Editing a minibinder against ribose-5-phosphate isomerase B

Ribose-5-phosphate isomerase B is a sugar isomerase of the pentose phosphate pathway. The site studied here runs from the end of a helix, through a short loop, and along an exposed strand edge.

Target sequence: MMKIGMACDHGAYTYKEEIKQMLIDEGHEVVDCGCHDTNSVDYPDMAKACADLVANKEVDKGIVMCGTGIGISIAANKVKGIRCALCTDVTMARLTREHNDANMLSMGQRTTGIETCKDIVHTFLNTPFSEGERHKGRIAKISAIEDAQ

Starting binder, 84 residues: NLAPPGPHVYRLDPRFLANPEAYAIYRRLRAARSGAERAELYRQFKALSPESRRILRRALRKVGYGRPGASPDAEDGDEALFQQ

Backbone model:
């Protein structure tokens, strides 16, 4: 069982709700930051709400969605301590966990089918970081870029 | 101008998660895509202990399975849980 933060804009509301229910059914705790209906919202606000939970260690991982997953991932990555990976397939989900220690996943409702999204989520949540020293070193460089801002 | 509602927390009842027989049927029914799958799960439900049936019935009704107003005591009321 994990604690999972979730957020989306209105363009991914349907997929976010279906993935949320899947994770609840699988015994996870979901903290749903929104959106909570199909009314228009600004994806940076949603990204920040979820990313803050991840950065503050209130949840174990975050999942964010918009139409393409691109904008919301860009916004989430502005939050200190966040490594949000936009994934369009399970290979990306596995490798970003193994190599990048990504703590957030981004996907697009308009660009990736729901069954693929579910597989990406399962792969992302179930793949541990490899703990390789080269990968740790590169992650430290990512953090150094962020700290210099 | 209404602010968006804050985060909402969702999880299944821990006591339900700790009942492996009921939880296994719950997960499979939530993922079921055919009437044949649902019919098999109904047969497995009927083989559960009375306690496990009660726990699963409660969990399924909470997420919208079954007919509104159906008696929780009736066997044919239980069958409706597996016809969605």
């Amino acid at each position: 069982m994990m604690k999972i933060g979730m957020a989306c804009d209105h363009g991914a509301y349907t997929y976010k709700e279906e993935i949320k229910q899947m994770l609840i059914d699988e015994g996870h705790e979901v903290v749903d930051c929104g959106c909570h209906d199909t009314n228009s919202v600004d994806y940076p606000d949603m990204a920040k709400a979820c990313a803050d939970l991840v950065a503050n260690k209130e949840v174990d991982k975050g999942i964010v969605m918009c139409g393409t997953g691109i904008g919301i991932s860009i916004a989430a990555n502005k939050v200190k301590g966040i490594r949000c990976a936009l994934c369009t397939d399970v290979t990306m989900a596995r490798l970003t966990r193994e190599h990048n220690d990504a703590n957030m996943l981004s996907m697009g409702q308009r660009t990736t089918g729901i069954e693929t999204c579910k597989d990406i989520v399962h792969t992302f949540l179930n793949t541990p970081f490899s703990e390789g020293e080269r990968h740790k070193g590169r992650i430290a460089k990512i953090s150094a870029i962020e700290d210099a801002q | 101008n209404l602010a968006p509602p804050g985060p909402h927390v969702y999880r299944l009842d821990p006591r339900f998660l700790a009942n492996p027989e009921a939880y296994a049927i719950y997960r499979r029914l939530r993922a079921a895509r055919s009437g044949a799958e649902r019919a098999e799960l109904y047969r497995q439900f009927k083989a559960l202990s009375p306690e496990s049936r009660r726990i699963l019935r409660r969990a399924l009704r909470k997420v919208g399975y079954g007919r509104p107003g159906a008696s929780p005591d009736a066997e044919d009321g239980d069958e409706a849980l597996f016809q969605q």

Binder H8 and Y10 pair with the target strand through backbone hydrogen bonds to D32 and V30. Binder L12 rests against target I24 and D25, while binder R11 and R30 form salt bridges with target E29 and D25, respectively. Every structure and outcome here is computed, and none comes from an assay. Each round edits the parent, meaning the best binder so far.

Round 1. P7Y raises predicted affinity and becomes the parent. The proline, in the loop before the binder's strand, touches only target C33. Tyrosine also reaches target V31, A49 and L53 and hydrogen bonds to the A49 backbone, while binder P5 loses target H36. Covering this nonpolar patch may help, as may releasing proline's backbone constraint.

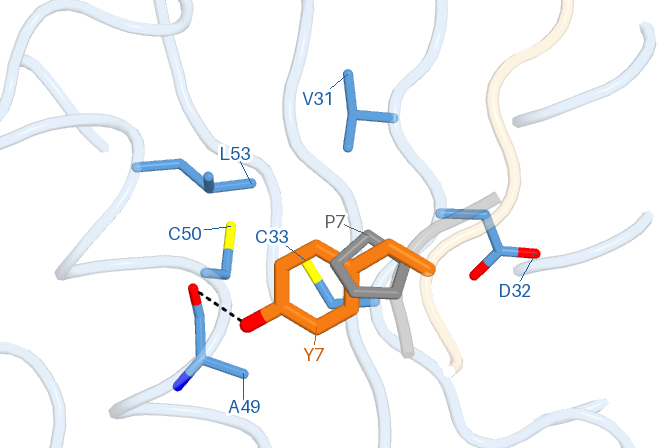
P7Y near target V31, C33, A49 and L53, with the old side chain gray, the new one orange and target residues blue. Here and below, any dashes link polar atoms that lie close in one sampled model; some don't hold up in repeat predictions, and the text doesn't count them.

Round 2. N1D/A3P leaves predicted binding essentially unchanged, and the parent stays. Neither position at the binder's N-terminus holds a steady target contact before or after.

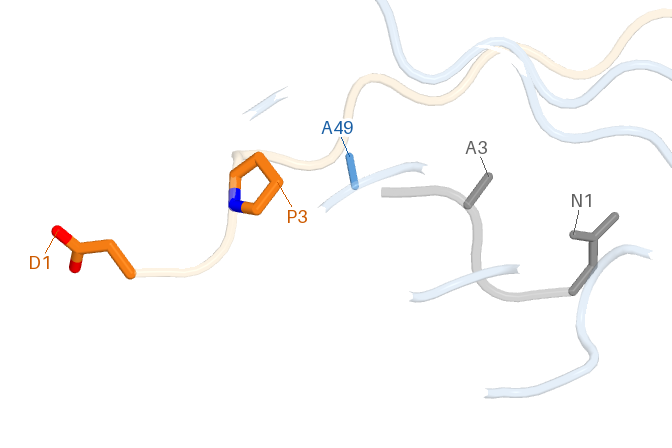
N1D/A3P near target A49, with the old binder laid onto the new pose.

Round 3. G6K/H8K/Y23F/A47Q scores above the parent and replaces it. Both lysines keep their predecessors' contacts: a backbone hydrogen bond to target H36 from position 6, and pairing with target D32 plus packing on H36 from position 8. In the binder's second helix, F23 trades tyrosine's hydrogen bonds to the target D25 and E26 backbone for packing against E26 and G27. Binder position 47 stays clear of the target, and binder L17 loses its packing on G27. No single edit can take the credit.

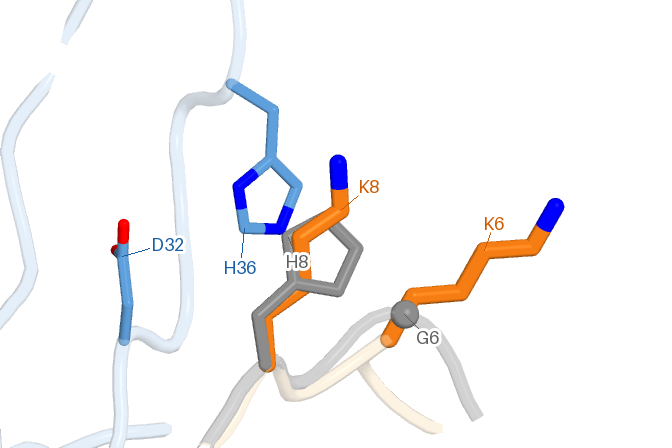
H8K and G6K beside target D32 and H36.

Round 4. With F16L/R27K, the modelled interaction gets stronger, and both edits carry forward. Position 16, in the binder's first helix, has no steady contact either way. Binder R27 lies against target E26, whereas lysine only grazes D25 and E26. These contacts do not explain the gain.

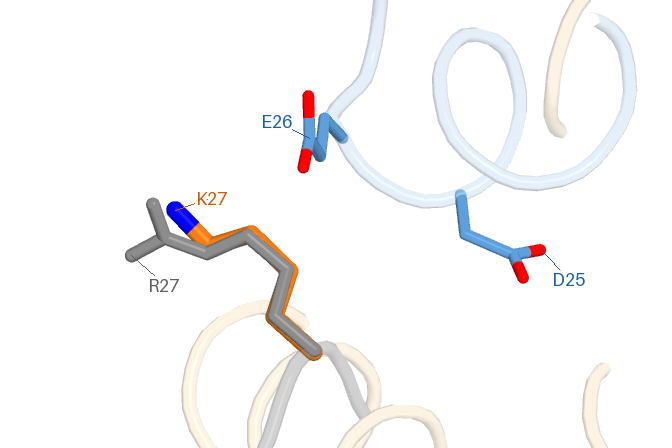
R27K next to target D25 and E26.

Round 5. L12W is strongly disfavored by the calculation and is discarded. Leucine, just past the binder's strand, fits against target I24 and D25, but with tryptophan no reliable bound structure emerges. The larger ring may not fit there.

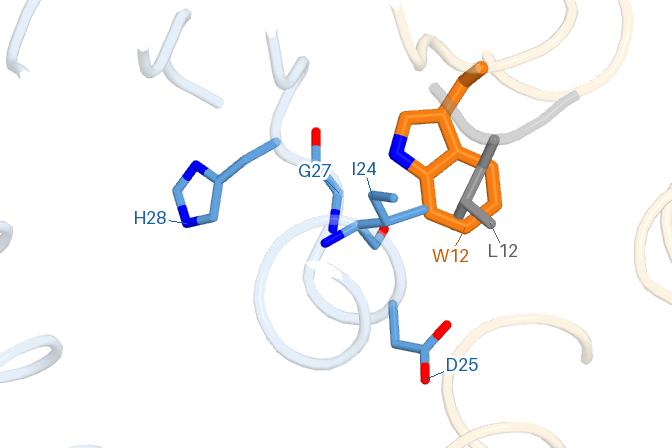
L12W near target I24, D25, G27 and H28.

Round 6. Predicted affinity falls sharply with R30L, so the parent stands. Leucine in the binder's second helix still contacts target D25 but cannot form arginine's salt bridge. The charge pairing therefore seems to matter more than the packing.

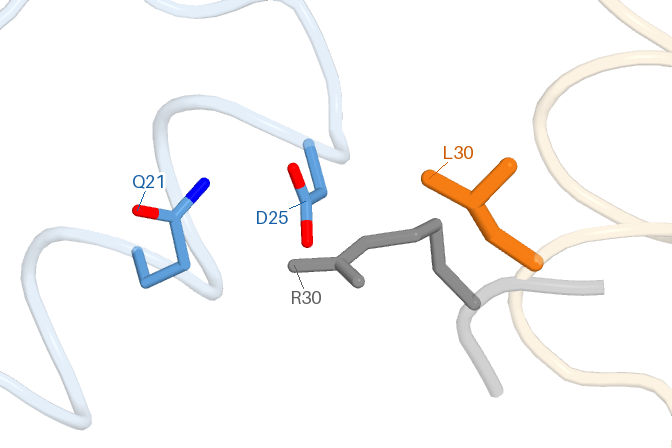
R30L beside target Q21 and D25.

Round 7. Y7K scores about level with the parent and is not kept. Lysine retains the parent's contacts with target V31 and C33 and adds L53, while binder P5 picks up target M46. Its long hydrocarbon stem can apparently stand in for the ring.

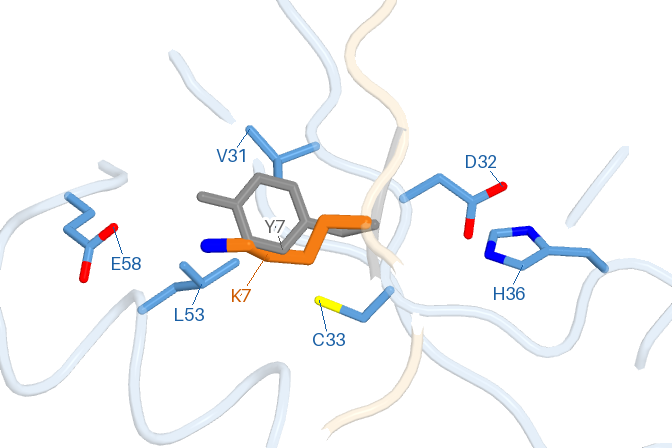
Y7K near target V31, C33 and L53.

Round 8. R30Y greatly reduces predicted binding and is dropped. Where arginine pairs with target D25, tyrosine leaves the model unable to place the binder with confidence. As with leucine, the missing positive charge is a likely cause.

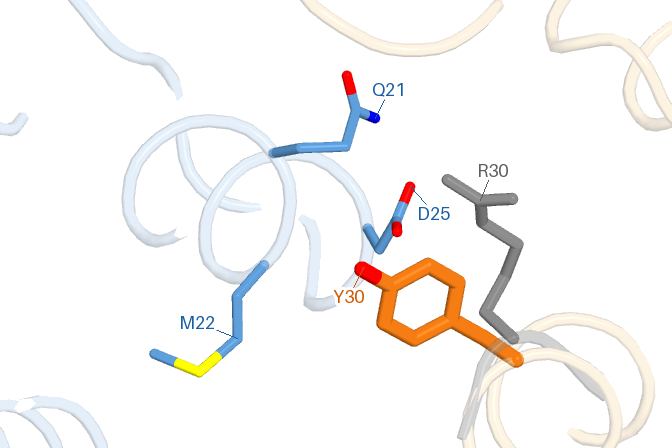
R30Y near target Q21, M22 and D25, with the variant laid onto the parent's pose.

Round 9. K8R makes no real difference to predicted affinity, and lysine stays. Both residues pair with target D32 through the backbone and lie against H36, as expected for two long, positive side chains.

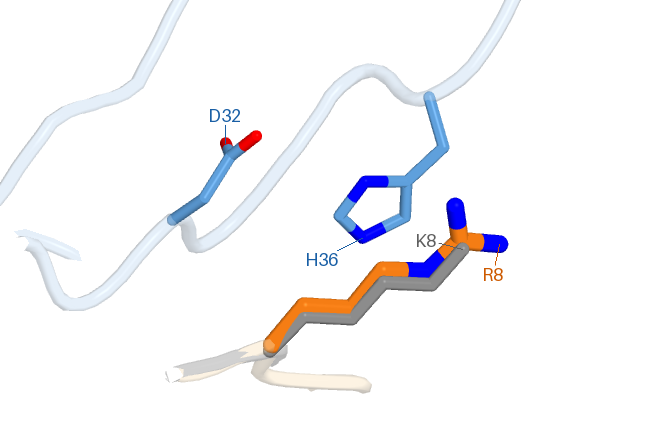
K8R beside target D32 and H36.

Round 10. The calculation rates V9I about equal to the parent, which is retained. Valine in the binder's strand touches target E29, and isoleucine extends to V31 as well. Both branched residues suit a strand, and the added contact brings no clear benefit.

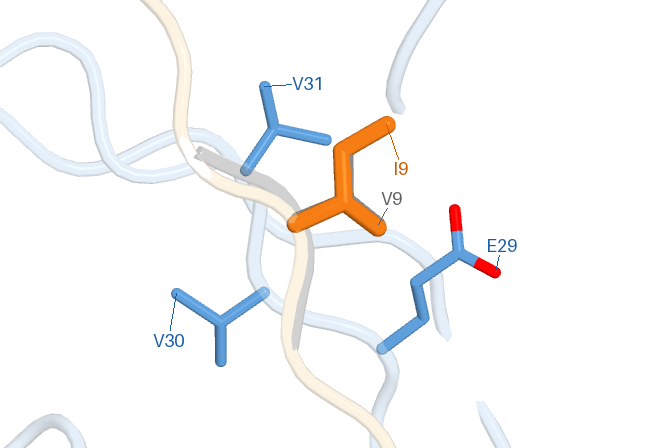
V9I along target E29, V30 and V31.

Round 11. P5M/Y7F/K8R/L12A scores far below the parent and is set aside. Binder M5 adds target M46 to its A49 contact, F7 adds target A49 and L53, and R8 keeps lysine's contacts. Binder A12, however, loses target D25 and scarcely reaches I24. Since K8R alone is neutral and the other two edits gain contacts, L12A is the main suspect, though it is not tested alone.

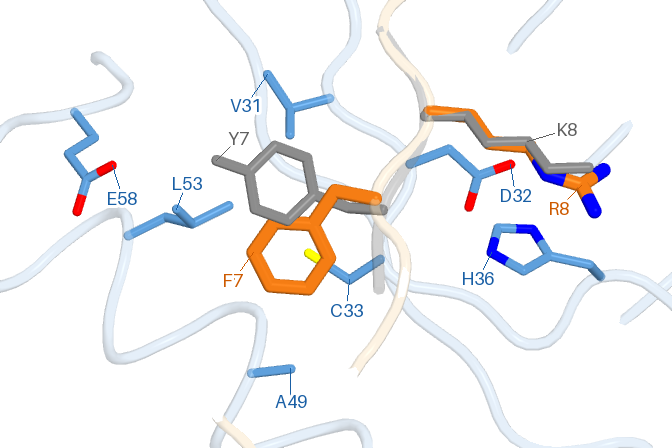
Y7F and K8R near target V31, D32, C33, H36, A49 and L53.

Round 12. P5F/K8M/R11G/L12M makes the modelled interaction much weaker and is rejected. No dependable pose remains to compare with the parent's contacts at target A49, D32, H36, E29, I24 and D25. Glycine cannot make binder R11's salt bridge to E29, but any of the edits could contribute.

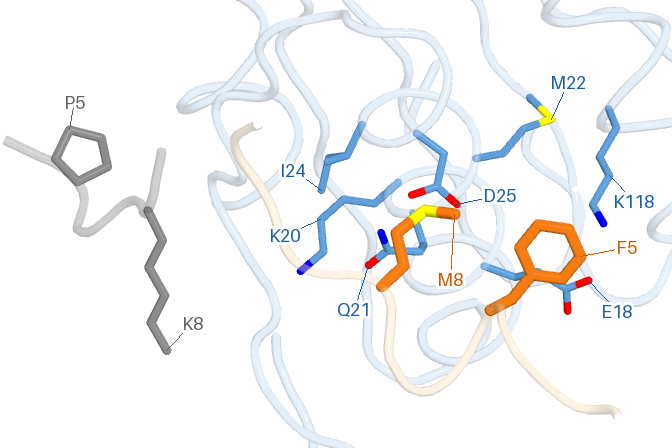
K8M and P5F near target K20, Q21, I24 and D25, with the variant laid onto the parent's pose.

Round 13. Predicted binding holds about steady with Y7V, and tyrosine remains. Valine keeps target C33 but loses V31, while binder P5 gains target M46. Because so small a residue suffices here, the gain in round 1 may owe more to removing proline than to adding a ring.

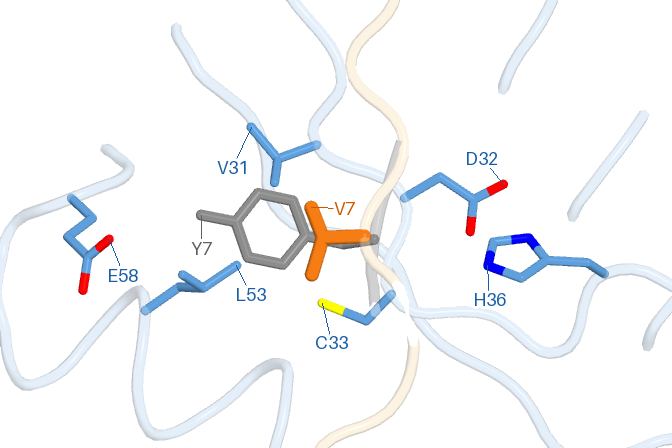
Y7V near target V31, C33 and L53.

Round 14. Under K8E/V9S/L12E/K27L, predicted affinity falls steeply, and the parent is kept. The binder has no trustworthy placement. In the parent, these positions lie by target D32, E29, D25 and E26, so adding two glutamates and removing two lysines plausibly causes repulsion. The nonpolar side chains at binder positions 9 and 12 are gone too.

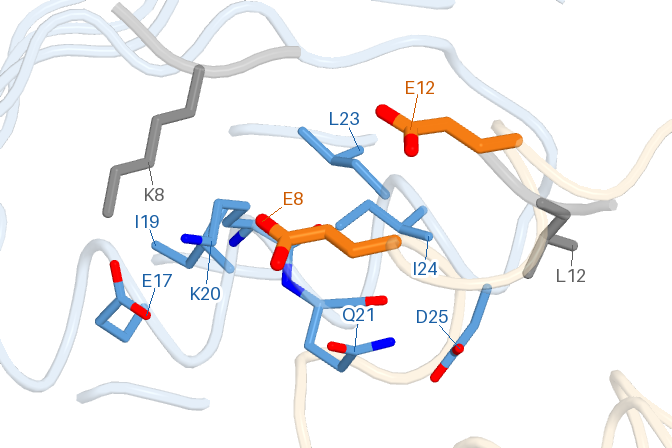
K8E and L12E near target K20, Q21, I24 and D25, with the variant laid onto the parent's pose.

Round 15. L17N/K27R scores below the parent and is not adopted. Binder L17 brushes target M1 and G27, whereas asparagine makes no steady contact; arginine, like lysine, only skims target D25 and E26. Binder L12 shifts from target I24 and D25 to G27, which binder F23 loses. L17 may help position these neighbors, but K27R also undoes part of round 4.

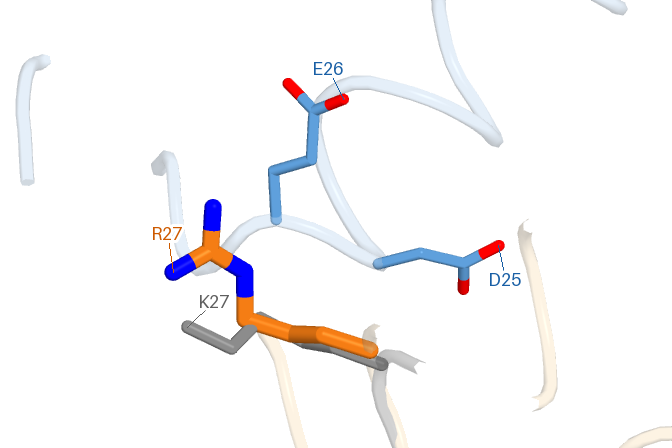
K27R next to target D25 and E26.

Round 16. K8V/R11N is heavily disfavored by the calculation and goes no further. The binder shifts, and position 8 loses both its pairing with target D32 and its contact with H36. Asparagine gives up the salt bridge to target E29 and just brushes H28. With anchors at both ends of the binder's strand changed, their effects cannot be separated.

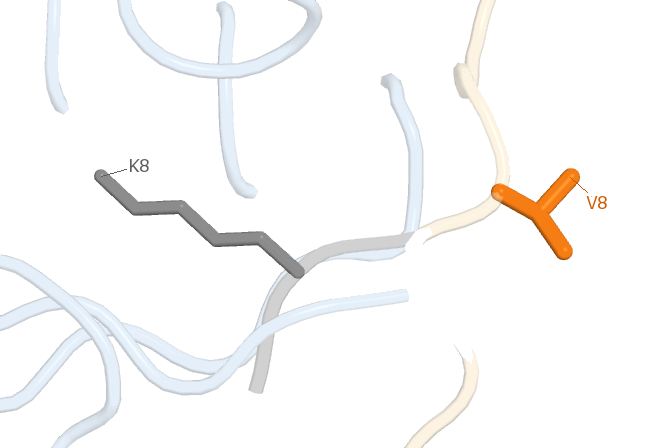
K8V, with the old binder laid onto the new pose and no target residue close enough to draw.

Round 17. For K8M/L17N, predicted binding is much reduced, so the parent stays. Methionine preserves the contacts with target D32 and H36. Binder N17 only grazes target G27, and binder F23 again loses that residue. Such small contact changes hardly explain the drop, though losing a positive charge near D32 may contribute.

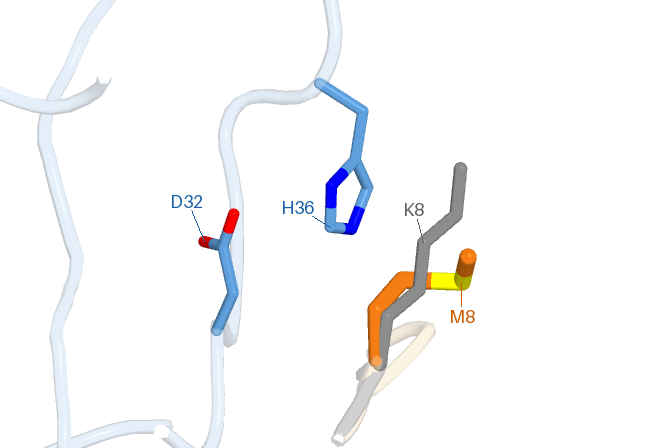
K8M beside target D32 and H36.

Round 18. The modelled interaction gets far weaker with K8E/Y10W/L12N/R30Q, which is discarded. No convincing pose is found. The edits reverse the charge near target D32, enlarge the ring that lies on target K20, I24 and D32, make the partner of I24 polar, and remove the salt bridge to target D25. Rounds 6 and 8 suggest that the last change could suffice.

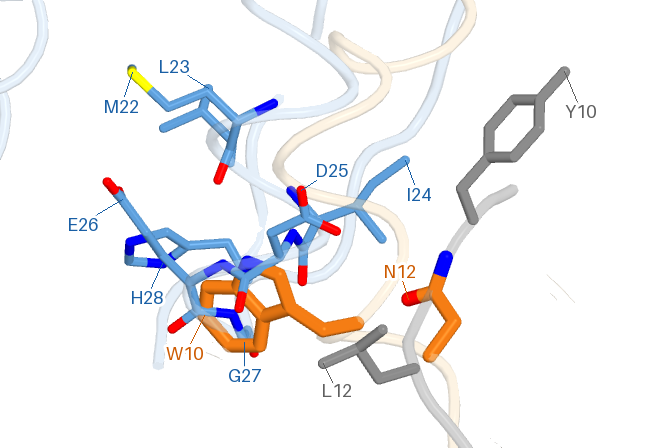
Y10W and L12N near target I24, D25 and G27, with the variant laid onto the parent's pose.

The best design is the parent from round 4, carrying G6K/P7Y/H8K/F16L/Y23F/R27K/A47Q. Its predicted binding is far better than the starting binder's, and its interface is modelled with confidence.

Final sequence: NLAPPKYKVYRLDPRLLANPEAFAIYKRLRAARSGAERAELYRQFKQLSPESRRILRRALRKVGYGRPGASPDAEDGDEALFQQ

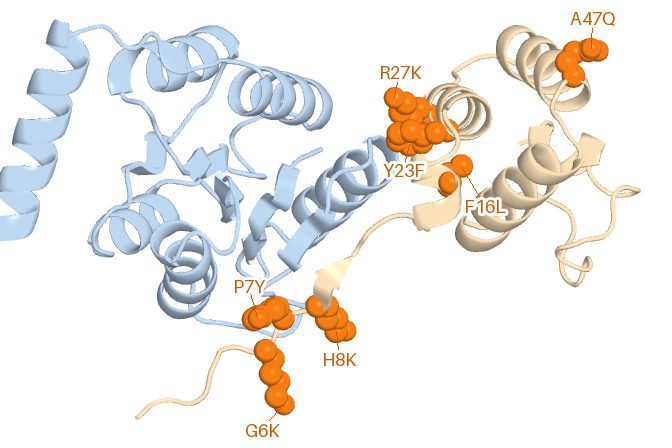
The final complex, with the target pale blue, the binder pale orange and side chains that differ from the start as orange spheres.

The predictions favor a binder that pairs its strand with target V30 and D32 and meets this acidic surface with positive charge. The clearest preferences are arginine at binder position 30, facing target D25, and leucine at position 12, against target I24. Binder Y10, R11, F23 and Y26 also carry the modelled interface, though none is tested alone. Binder position 8 takes lysine or arginine, position 9 valine or isoleucine, and position 7 tyrosine, lysine or valine, with tyrosine preferred to proline.

The calculation disfavors uncharged replacements for binder R30 and tryptophan at position 12. Less certainly, since the edits come in groups, it argues against shrinking L12 or making it polar, removing the charge of K8 or R11, and placing asparagine at position 17.